Client: The target is the alpha subunit of phycocyanin from Geminocystaceae.

Target sequence: MKTRLSDNLKLDNLVNYYRKASTRLNAAKNLSEREHQLAVECSLFILQKFPEYEKKEQWKQVCIRDIQYFIRCITYCLVADSTEPIDNYLLNGLKELYQSLGLSFSCCISALEFLKKNNELVKSEAEEVTFYIDYLLKSLS

Starting nanobody: QVQLVESGGGLVQAEGSLRLSCLVSGDTFSDYQMGWYRQAPGKQREFVARILLDGSTLYADSVRGRFTISKDNSKKTLYLQMGSLQPEDTAVYYCRLGGDELYWGQGTQVTVSS

The predicted pose of the binder on its target:
Amino acid sequence: MKTRLSDNLKLDNLVNYYRKASTRLNAAKNLSEREHQLAVECSLFILQKFPEYEKKEQWKQVCIRDIQYFIRCITYCLVADSTEPIDNYLLNGLKELYQSLGLSFSCCISALEFLKKNNELVKSEAEEVTFYIDYLLKSLS
Amino acid sequence: QVQLVESGGGLVQAEGSLRLSCLVSGDTFSDYQMGWYRQAPGKQREFVARILLDGSTLYADSVRGRFTISKDNSKKTLYLQMGSLQPEDTAVYYCRLGGDELYWGQGTQVTVSS
Repeated sequence: MKTRLSDNLKLDNLVNYYRKASTRLNAAKNLSEREHQLAVECSLFILQKFPEYEKKEQWKQVCIRDIQYFIRCITYCLVADSTEPIDNYLLNGLKELYQSLGLSFSCCISALEFLKKNNELVKSEAEEVTFYIDYLLKSLS
Repeated sequence: QVQLVESGGGLVQAEGSLRLSCLVSGDTFSDYQMGWYRQAPGKQREFVARILLDGSTLYADSVRGRFTISKDNSKKTLYLQMGSLQPEDTAVYYCRLGGDELYWGQGTQVTVSS
């Protein structure tokens, strides 16, 4: 009894670990496959919310590129099971992105909120993505 | 189980109008993110229009001002009103719902002749 209970507890911990890892990697795969679609939709959302950007030359292409960069960093975090890609690549370079691209802090927040709410992932995968988006939102505020 | 039934497609002259409908069976209509996508022959499926969870609408640049997405919760139906149709709008149009599961309709053909 005790041995089977102990073995079941160890097996349950290992199974739970693999289940969480599988969900995280599936989220990364699905998010990566939808990267361009989500970036395009997100850029349209941003333009609708901040219509003054329609007047800026090449704004749409630049915005899509930046949102793809956000999505890609989140995907790397999911694969690595770590915030390090956000810390090392996104947050360290964010000031240069704002100055180079003309995107405001408010645009970045709005883009991340869109990605959190409208990624069309299944609930368990969306929760994995939400962790990293919330991390990024907190780091920006 | 959720089923999607699209209707309203057909052949129309350029500058004409069509209204597409997507009837959703099931109990959870109001909980879904809802949208229309299309696929022209030999091309990838592309975004057309979407209703976000907060009720706001989003359109591809190519259809903005010509198409209107809407829904009727009491009829569990998603609509796409298409105006000023051009030959470039010729495609199979798909209804899509996203939530705990992702659902696609079977598609309805829209053909715009010059």

Consultant: All the structures and effects discussed here come from computation, not from experiment.

Client: Numbering sequentially along each chain, what does E101G do in the nanobody's CDR3?

Consultant: The modelled interaction gets stronger, and this variant becomes the baseline. Glu101 has no stable contact with the target, and Gly101 only grazes target Val122. Nearby, however, binder Gly99 gains a backbone-to-backbone hydrogen bond with Val122. Binder Arg64 also gains a hydrogen bond to target Gln48, while Arg96 loses its packing on target Glu120. Glycine may help by letting the loop settle, or by removing a negative charge from an acidic neighborhood.

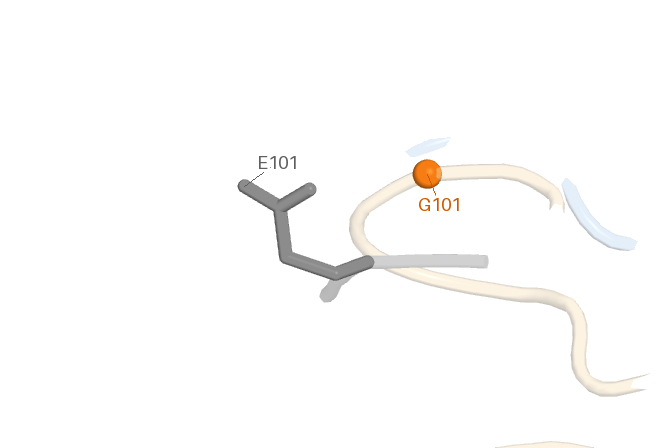
E101G is shown with the old side chain in gray and the new in orange; target residues, blue in these close-ups, are too distant to appear here. In every panel, a dashed line is a polar contact in that particular model; the description keeps to bonds found in a majority of the models.

Client: What about D54S + G98N + L102E?

Consultant: The predicted interaction is far weaker, and no reliable binding pose emerges. In the baseline, Asp54 in CDR2 makes no lasting contact. In CDR3, Gly98 brushes target Glu120, and Leu102 brushes both Glu120 and Arg34. A new glutamate near Glu120 could be repelled, but the three substitutions cannot be judged separately.

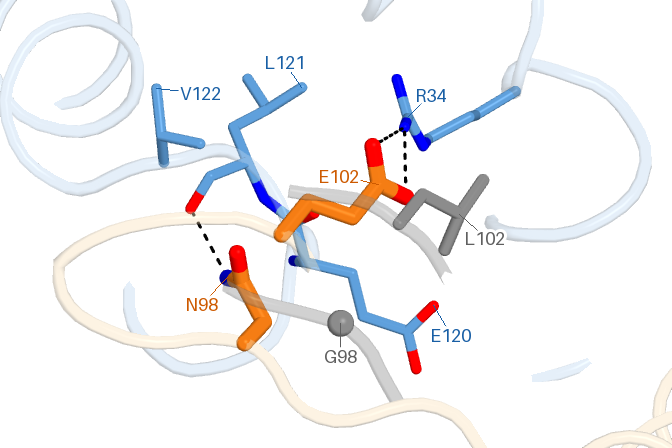
G98N and L102E appear with target Arg34, Glu120, Leu121 and Val122.

Client: And R50W, in CDR2?

Consultant: This greatly weakens the modelled interaction, leaving the nanobody without a dependable placement. Arg50 forms a salt bridge with target Glu41, donates a hydrogen bond to the backbone of Asn118 and packs against Glu120. Its long, positive side chain suits a site flanked by two glutamates. Tryptophan is neutral and rigid, so it cannot supply the salt bridge and may also fit poorly.

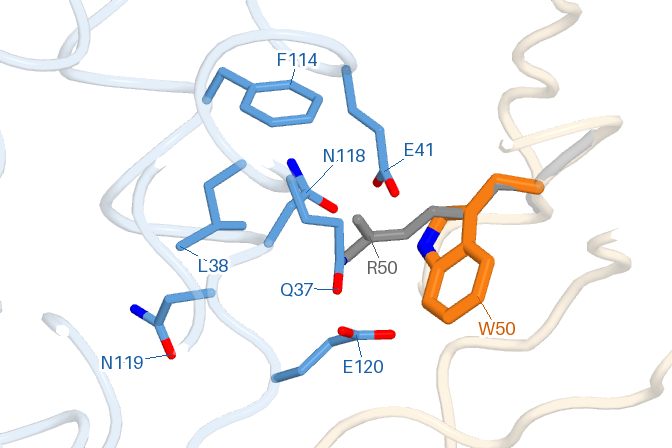
R50W is overlaid on the earlier pose, with target Gln37, Leu38, Glu41, Phe114, Asn118, Asn119 and Glu120.

Client: How does D100L fare in CDR3?

Consultant: The computed interaction becomes much weaker, so Asp100 stays. Aspartate and leucine both make only glancing contact with target Val122, and the contacts do not explain the loss.

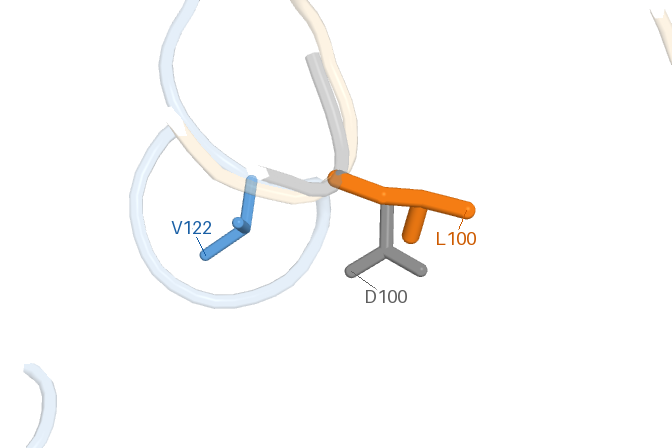
D100L is shown beside target Val122.

Client: What happens with Y59F in CDR2?

Consultant: Predicted binding is essentially unchanged, and the baseline stands. Tyr59 lightly touches target Leu44 and Gln48. Phe59 makes a hydrogen bond to Gln48 through its backbone, while binder Arg64 loses its own bond to that residue. The tyrosine hydroxyl seems dispensable.

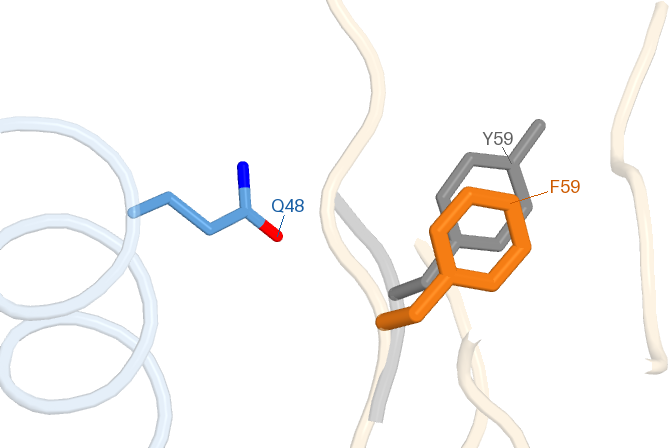
Y59F is drawn with target Gln48.

Client: Take M34A + L53G + G98N.

Consultant: Together they weaken the modelled interaction. Position 34 in CDR1 has no stable target contact as either residue. Leu53 in CDR2 skims target Lys117 and Asn118, whereas Gly53 makes a backbone hydrogen bond to Asn118. Asn98 packs on target Glu120, which Gly98 only brushes.

Against those gains, binder Gln33 loses its packing on Asn118, Arg64 its bond to target Gln48, and Gly99 its backbone bond to target Val122. Binder Arg50 also comes close to the like charge of target Arg34. Methionine 34 normally points into a nanobody's core, so shrinking it might disturb the loops, but no single cause is isolated.

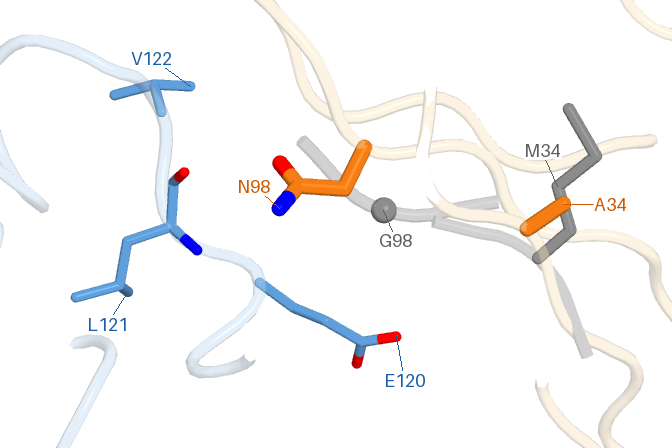
G98N and M34A are shown with target Glu120, Leu121 and Val122.

Client: What does L53V do?

Consultant: The modelled interaction strengthens, and Val53 joins Gly101 in the baseline. Where leucine only skims target Lys117 and Asn118, valine packs on Asn118 and hydrogen-bonds to it through the backbone. The change of side chain may let this part of CDR2 sit more snugly against the target's loop.

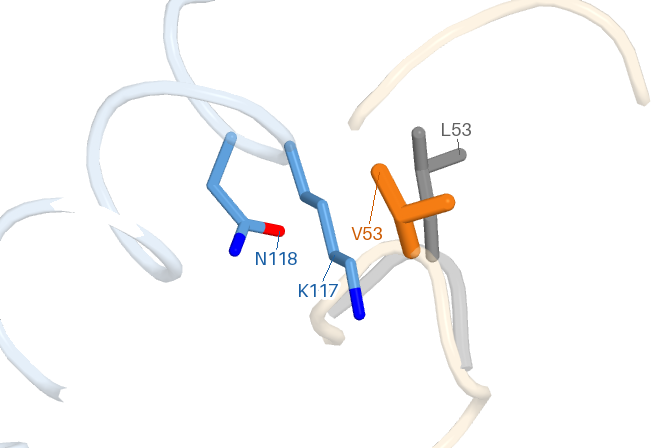
L53V appears beside target Lys117 and Asn118.

Client: How about L52V + G99L + G101Y?

Consultant: Predicted binding falls sharply, and the model finds no convincing pose. In the baseline, Leu52 in CDR2 packs on target Phe45, Phe114 and Asn118. Gly99 now shares a backbone hydrogen bond with target Glu120, and Gly101 grazes Val122. Valine might not reach the two aromatic rings, and replacing both glycines might restrict the shape of CDR3. Either or both could contribute.

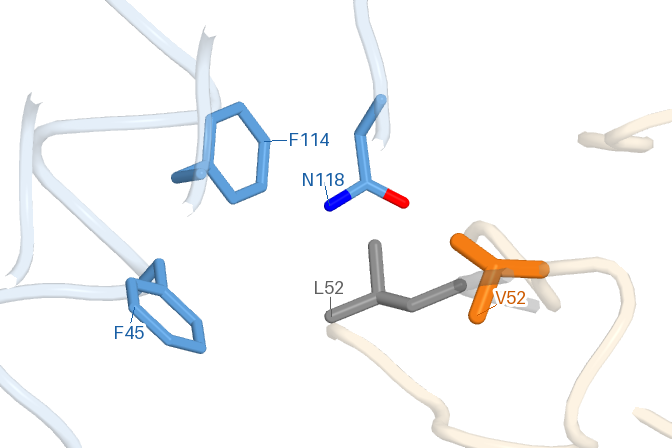
L52V is superimposed on the earlier pose, with target Phe45, Phe114 and Asn118.

Client: And R50E + V53Q + Y59W?

Consultant: The modelled interaction is far weaker, with no trustworthy pose. Glu50 replaces the arginine that pairs with target Glu41 and packs on Asn118 and Glu120, so it would put a negative charge between two acids. That is a plausible cause, though the variant also replaces Val53, which rests on Asn118, and enlarges the ring near target Leu44 and Gln48.

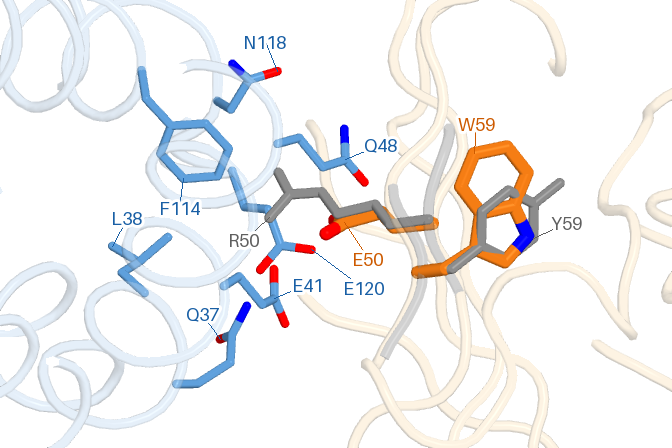
R50E and Y59W are laid onto the earlier pose, with target Gln37, Leu38, Glu41, Gln48, Phe114, Asn118 and Glu120.

Client: What is the effect of G98V?

Consultant: The computed interaction holds about level, and Gly98 is retained. Valine packs on target Glu120, Leu121 and Val122, far more than glycine's light touch, but the rest of the interface shifts. Binder Tyr37 trades its hydrogen bond to target Glu41 for one to Glu120. Binder Arg50 gains a salt bridge with Glu120 but nears target Arg34. Binder Phe47 loses its packing on target Leu44, and Arg96 its bond to target Gln37. The gains and losses appear to cancel.

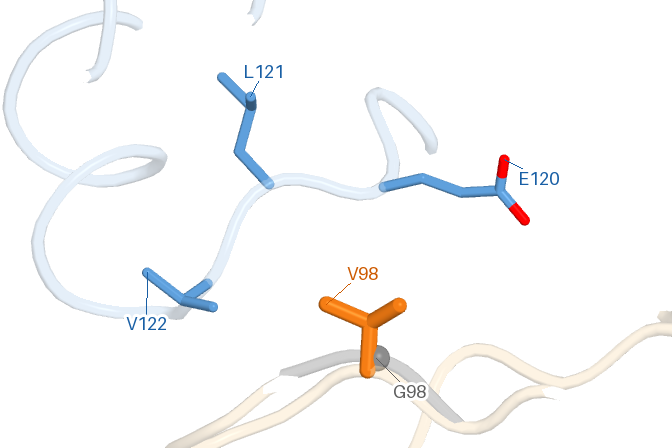
G98V is shown with the old binder laid onto the new pose, beside target Glu120, Leu121 and Val122.

Client: What comes of V53E + T57S + D100H?

Consultant: A stronger modelled interaction, so all three enter the baseline. Glu53 keeps the backbone hydrogen bond to target Asn118, and packs on Lys117 where valine packs on Asn118. A negative side chain could suit that lysine, although no salt bridge appears. Ser57 in CDR2 just touches target Gln48, as threonine does, and His100 grazes target Val122, as aspartate does. The visible change is at position 53, but the credit belongs to the set.

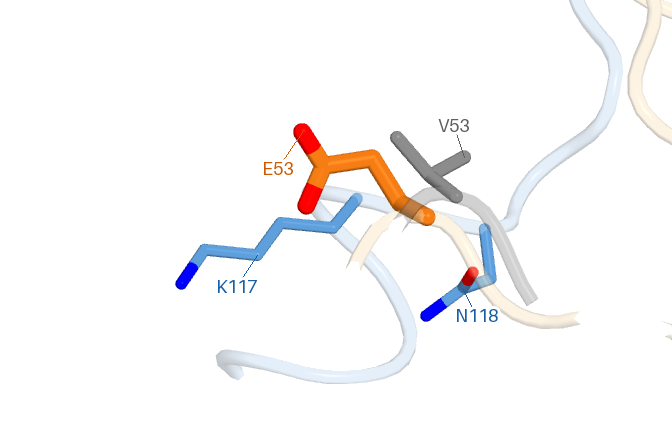
V53E is drawn with target Lys117 and Asn118.

Client: Then what about E53H?

Consultant: It makes no real difference to predicted binding, and Glu53 stays. Histidine likewise packs on target Lys117 and keeps the backbone bond to Asn118. This suggests that the position does not need a negative charge.

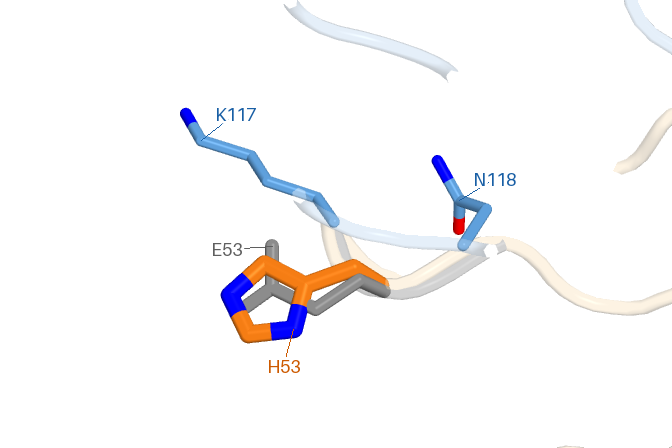
E53H appears with target Lys117 and Asn118.

Client: How does L52F compare with the baseline?

Consultant: The modelled interaction gets weaker. Phenylalanine packs on the same target residues as leucine, namely Phe45, Phe114 and Asn118, but its neighbors suffer. Binder Glu53 loses its contacts with target Lys117 and Asn118, and Leu58 comes off Phe114. A new hydrogen bond from binder Gln33 to the Lys117 backbone and a salt bridge from Arg50 to target Glu120 do not compensate. The larger ring probably crowds a patch that leucine already fills.

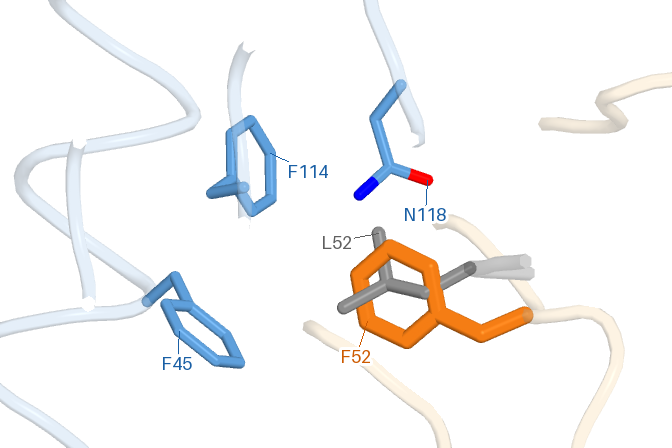
L52F is shown against target Phe45, Phe114 and Asn118.

Client: What does E53Q + L58Q + R96Q give?

Consultant: A much weaker predicted interaction, with no credible pose. Leu58 in CDR2 normally packs on target Glu41, Leu44, Phe45 and Phe114, a largely hydrophobic surface ill suited to a polar amide. Arg96 in CDR3 lies near the like charge of target Arg34, but it hydrogen-bonds to Gln37 and forms a salt bridge with Glu120, which glutamine cannot. These two look more costly than replacing Glu53 beside target Lys117, though none is tested alone.

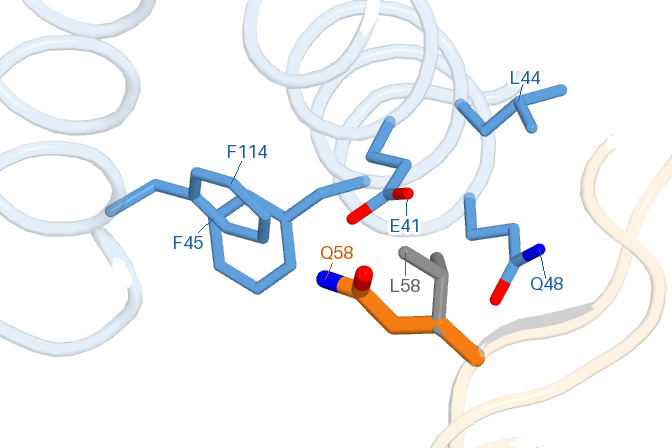
L58Q is overlaid on the earlier pose, with target Glu41, Leu44, Phe45, Gln48 and Phe114.

Client: And R50T?

Consultant: Modelled binding weakens. Threonine makes no stable target contact, so the salt bridge to Glu41 and the contacts with Asn118 disappear. Binder Arg96 also loses its bond to target Gln37, while Arg64 gains packing on target Gln48. Threonine seems small enough to be accommodated but too short to do arginine's work.

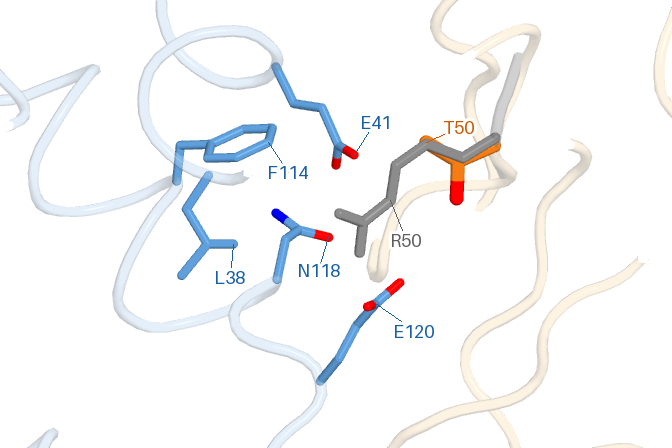
R50T is drawn with target Leu38, Glu41, Phe114, Asn118 and Glu120.

Client: What about Y59H?

Consultant: The predicted interaction is about as strong as before, and Tyr59 remains. Histidine keeps the faint contact with target Leu44 and drops the one with Gln48. As with phenylalanine, this points to a peripheral position that tolerates different rings.

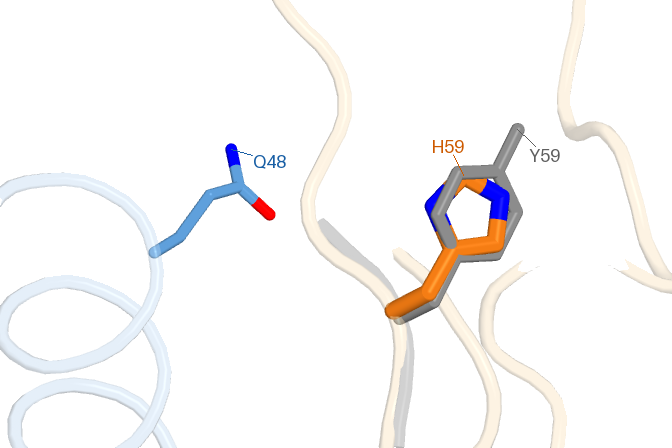
Y59H appears beside target Gln48.

Client: How does R50H + E53W + S57Y turn out?

Consultant: The modelled interaction gets far weaker. His50 only skims target Glu41, Asn118 and Glu120, without arginine's salt bridge or hydrogen bond. Trp53 spreads over target Phe45, Phe114, Lys117 and Asn118 but lacks the backbone bond to Asn118, and binder Leu52 loses its packing on that residue. Tyr57 gains a backbone bond to target Gln48, and binder Gln33 bonds to the backbone of Lys117. The added contacts do not rescue the variant. Losing Arg50 probably contributes, and the bulky newcomers may add to the damage.

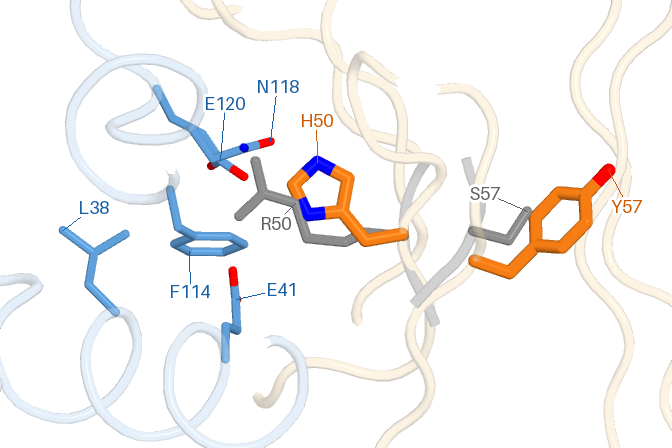
R50H and S57Y are shown with target Leu38, Glu41, Phe114, Asn118 and Glu120.

Client: What does R50N do?

Consultant: It weakens the computed interaction. Asparagine hydrogen-bonds to target Glu41, but it has no charge for a salt bridge and loses the contacts with Asn118. Binder Tyr37 and Arg96 both lose their hydrogen bonds to target Gln37, while Arg96 gains packing on target Arg34. A polar link to Glu41 is apparently not enough without arginine's charge and reach.

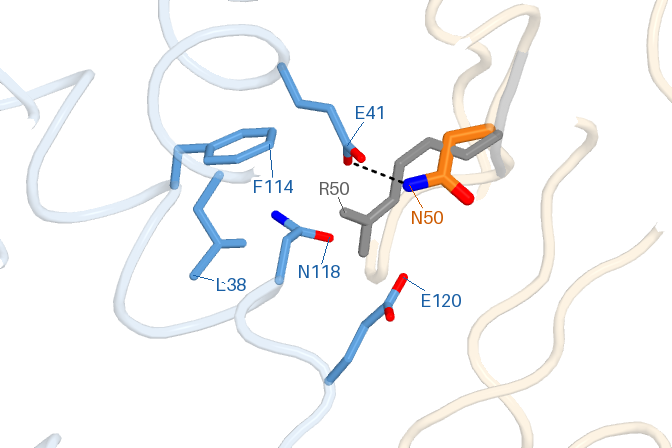
R50N is drawn with target Leu38, Glu41, Phe114, Asn118 and Glu120.

Client: Which design comes out best overall?

Consultant: The one carrying L53E + T57S + D100H + E101G relative to the start. Its modelled interaction is far stronger than the starting nanobody's, and its interface is confidently predicted.

Final sequence: QVQLVESGGGLVQAEGSLRLSCLVSGDTFSDYQMGWYRQAPGKQREFVARILEDGSSLYADSVRGRFTISKDNSKKTLYLQMGSLQPEDTAVYYCRLGGHGLYWGQGTQVTVSS

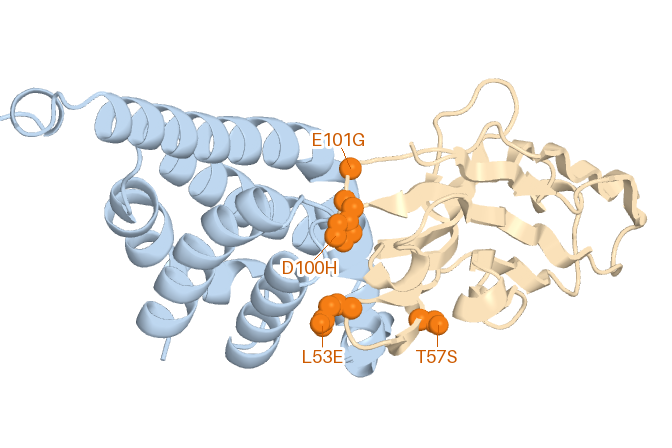
The whole final complex has the target in pale blue, the binder in pale orange and the side chains that differ from the start as orange spheres.

Client: So what does this target want from a binder?

Consultant: The predictions favor positive side chains facing its glutamates. Binder Arg50 pairs with target Glu41 and reaches the backbone of Asn118, and every variant replacing it has weaker modelled binding. Binder Arg96 pairs with target Glu120, though its importance is not tested alone.

They also favor medium-sized hydrophobic residues, Leu52 and Leu58, on target Phe45 and Phe114. The framework helps too: binder Phe47 packs on target Glu41 and Leu44, Tyr37 hydrogen-bonds to target Gln37 and Glu41, and Asp61 pairs with target Lys60.

Along the target's loop, backbone hydrogen bonds recur, joining binder position 53 to Asn118, and binder Gln33 and Gly99 to Glu120. Glutamate and histidine do equally well at 53, glycine is preferred over glutamate at 101, and position 59 accepts tyrosine, phenylalanine or histidine.

The models argue against replacing Arg50, enlarging Leu52 to phenylalanine or putting leucine at 100. Less directly, they caution against a polar residue at 58 or bulky replacements for the glycines at 99 and 101. Extra contacts at one position bring no predicted gain here when established ones are lost elsewhere.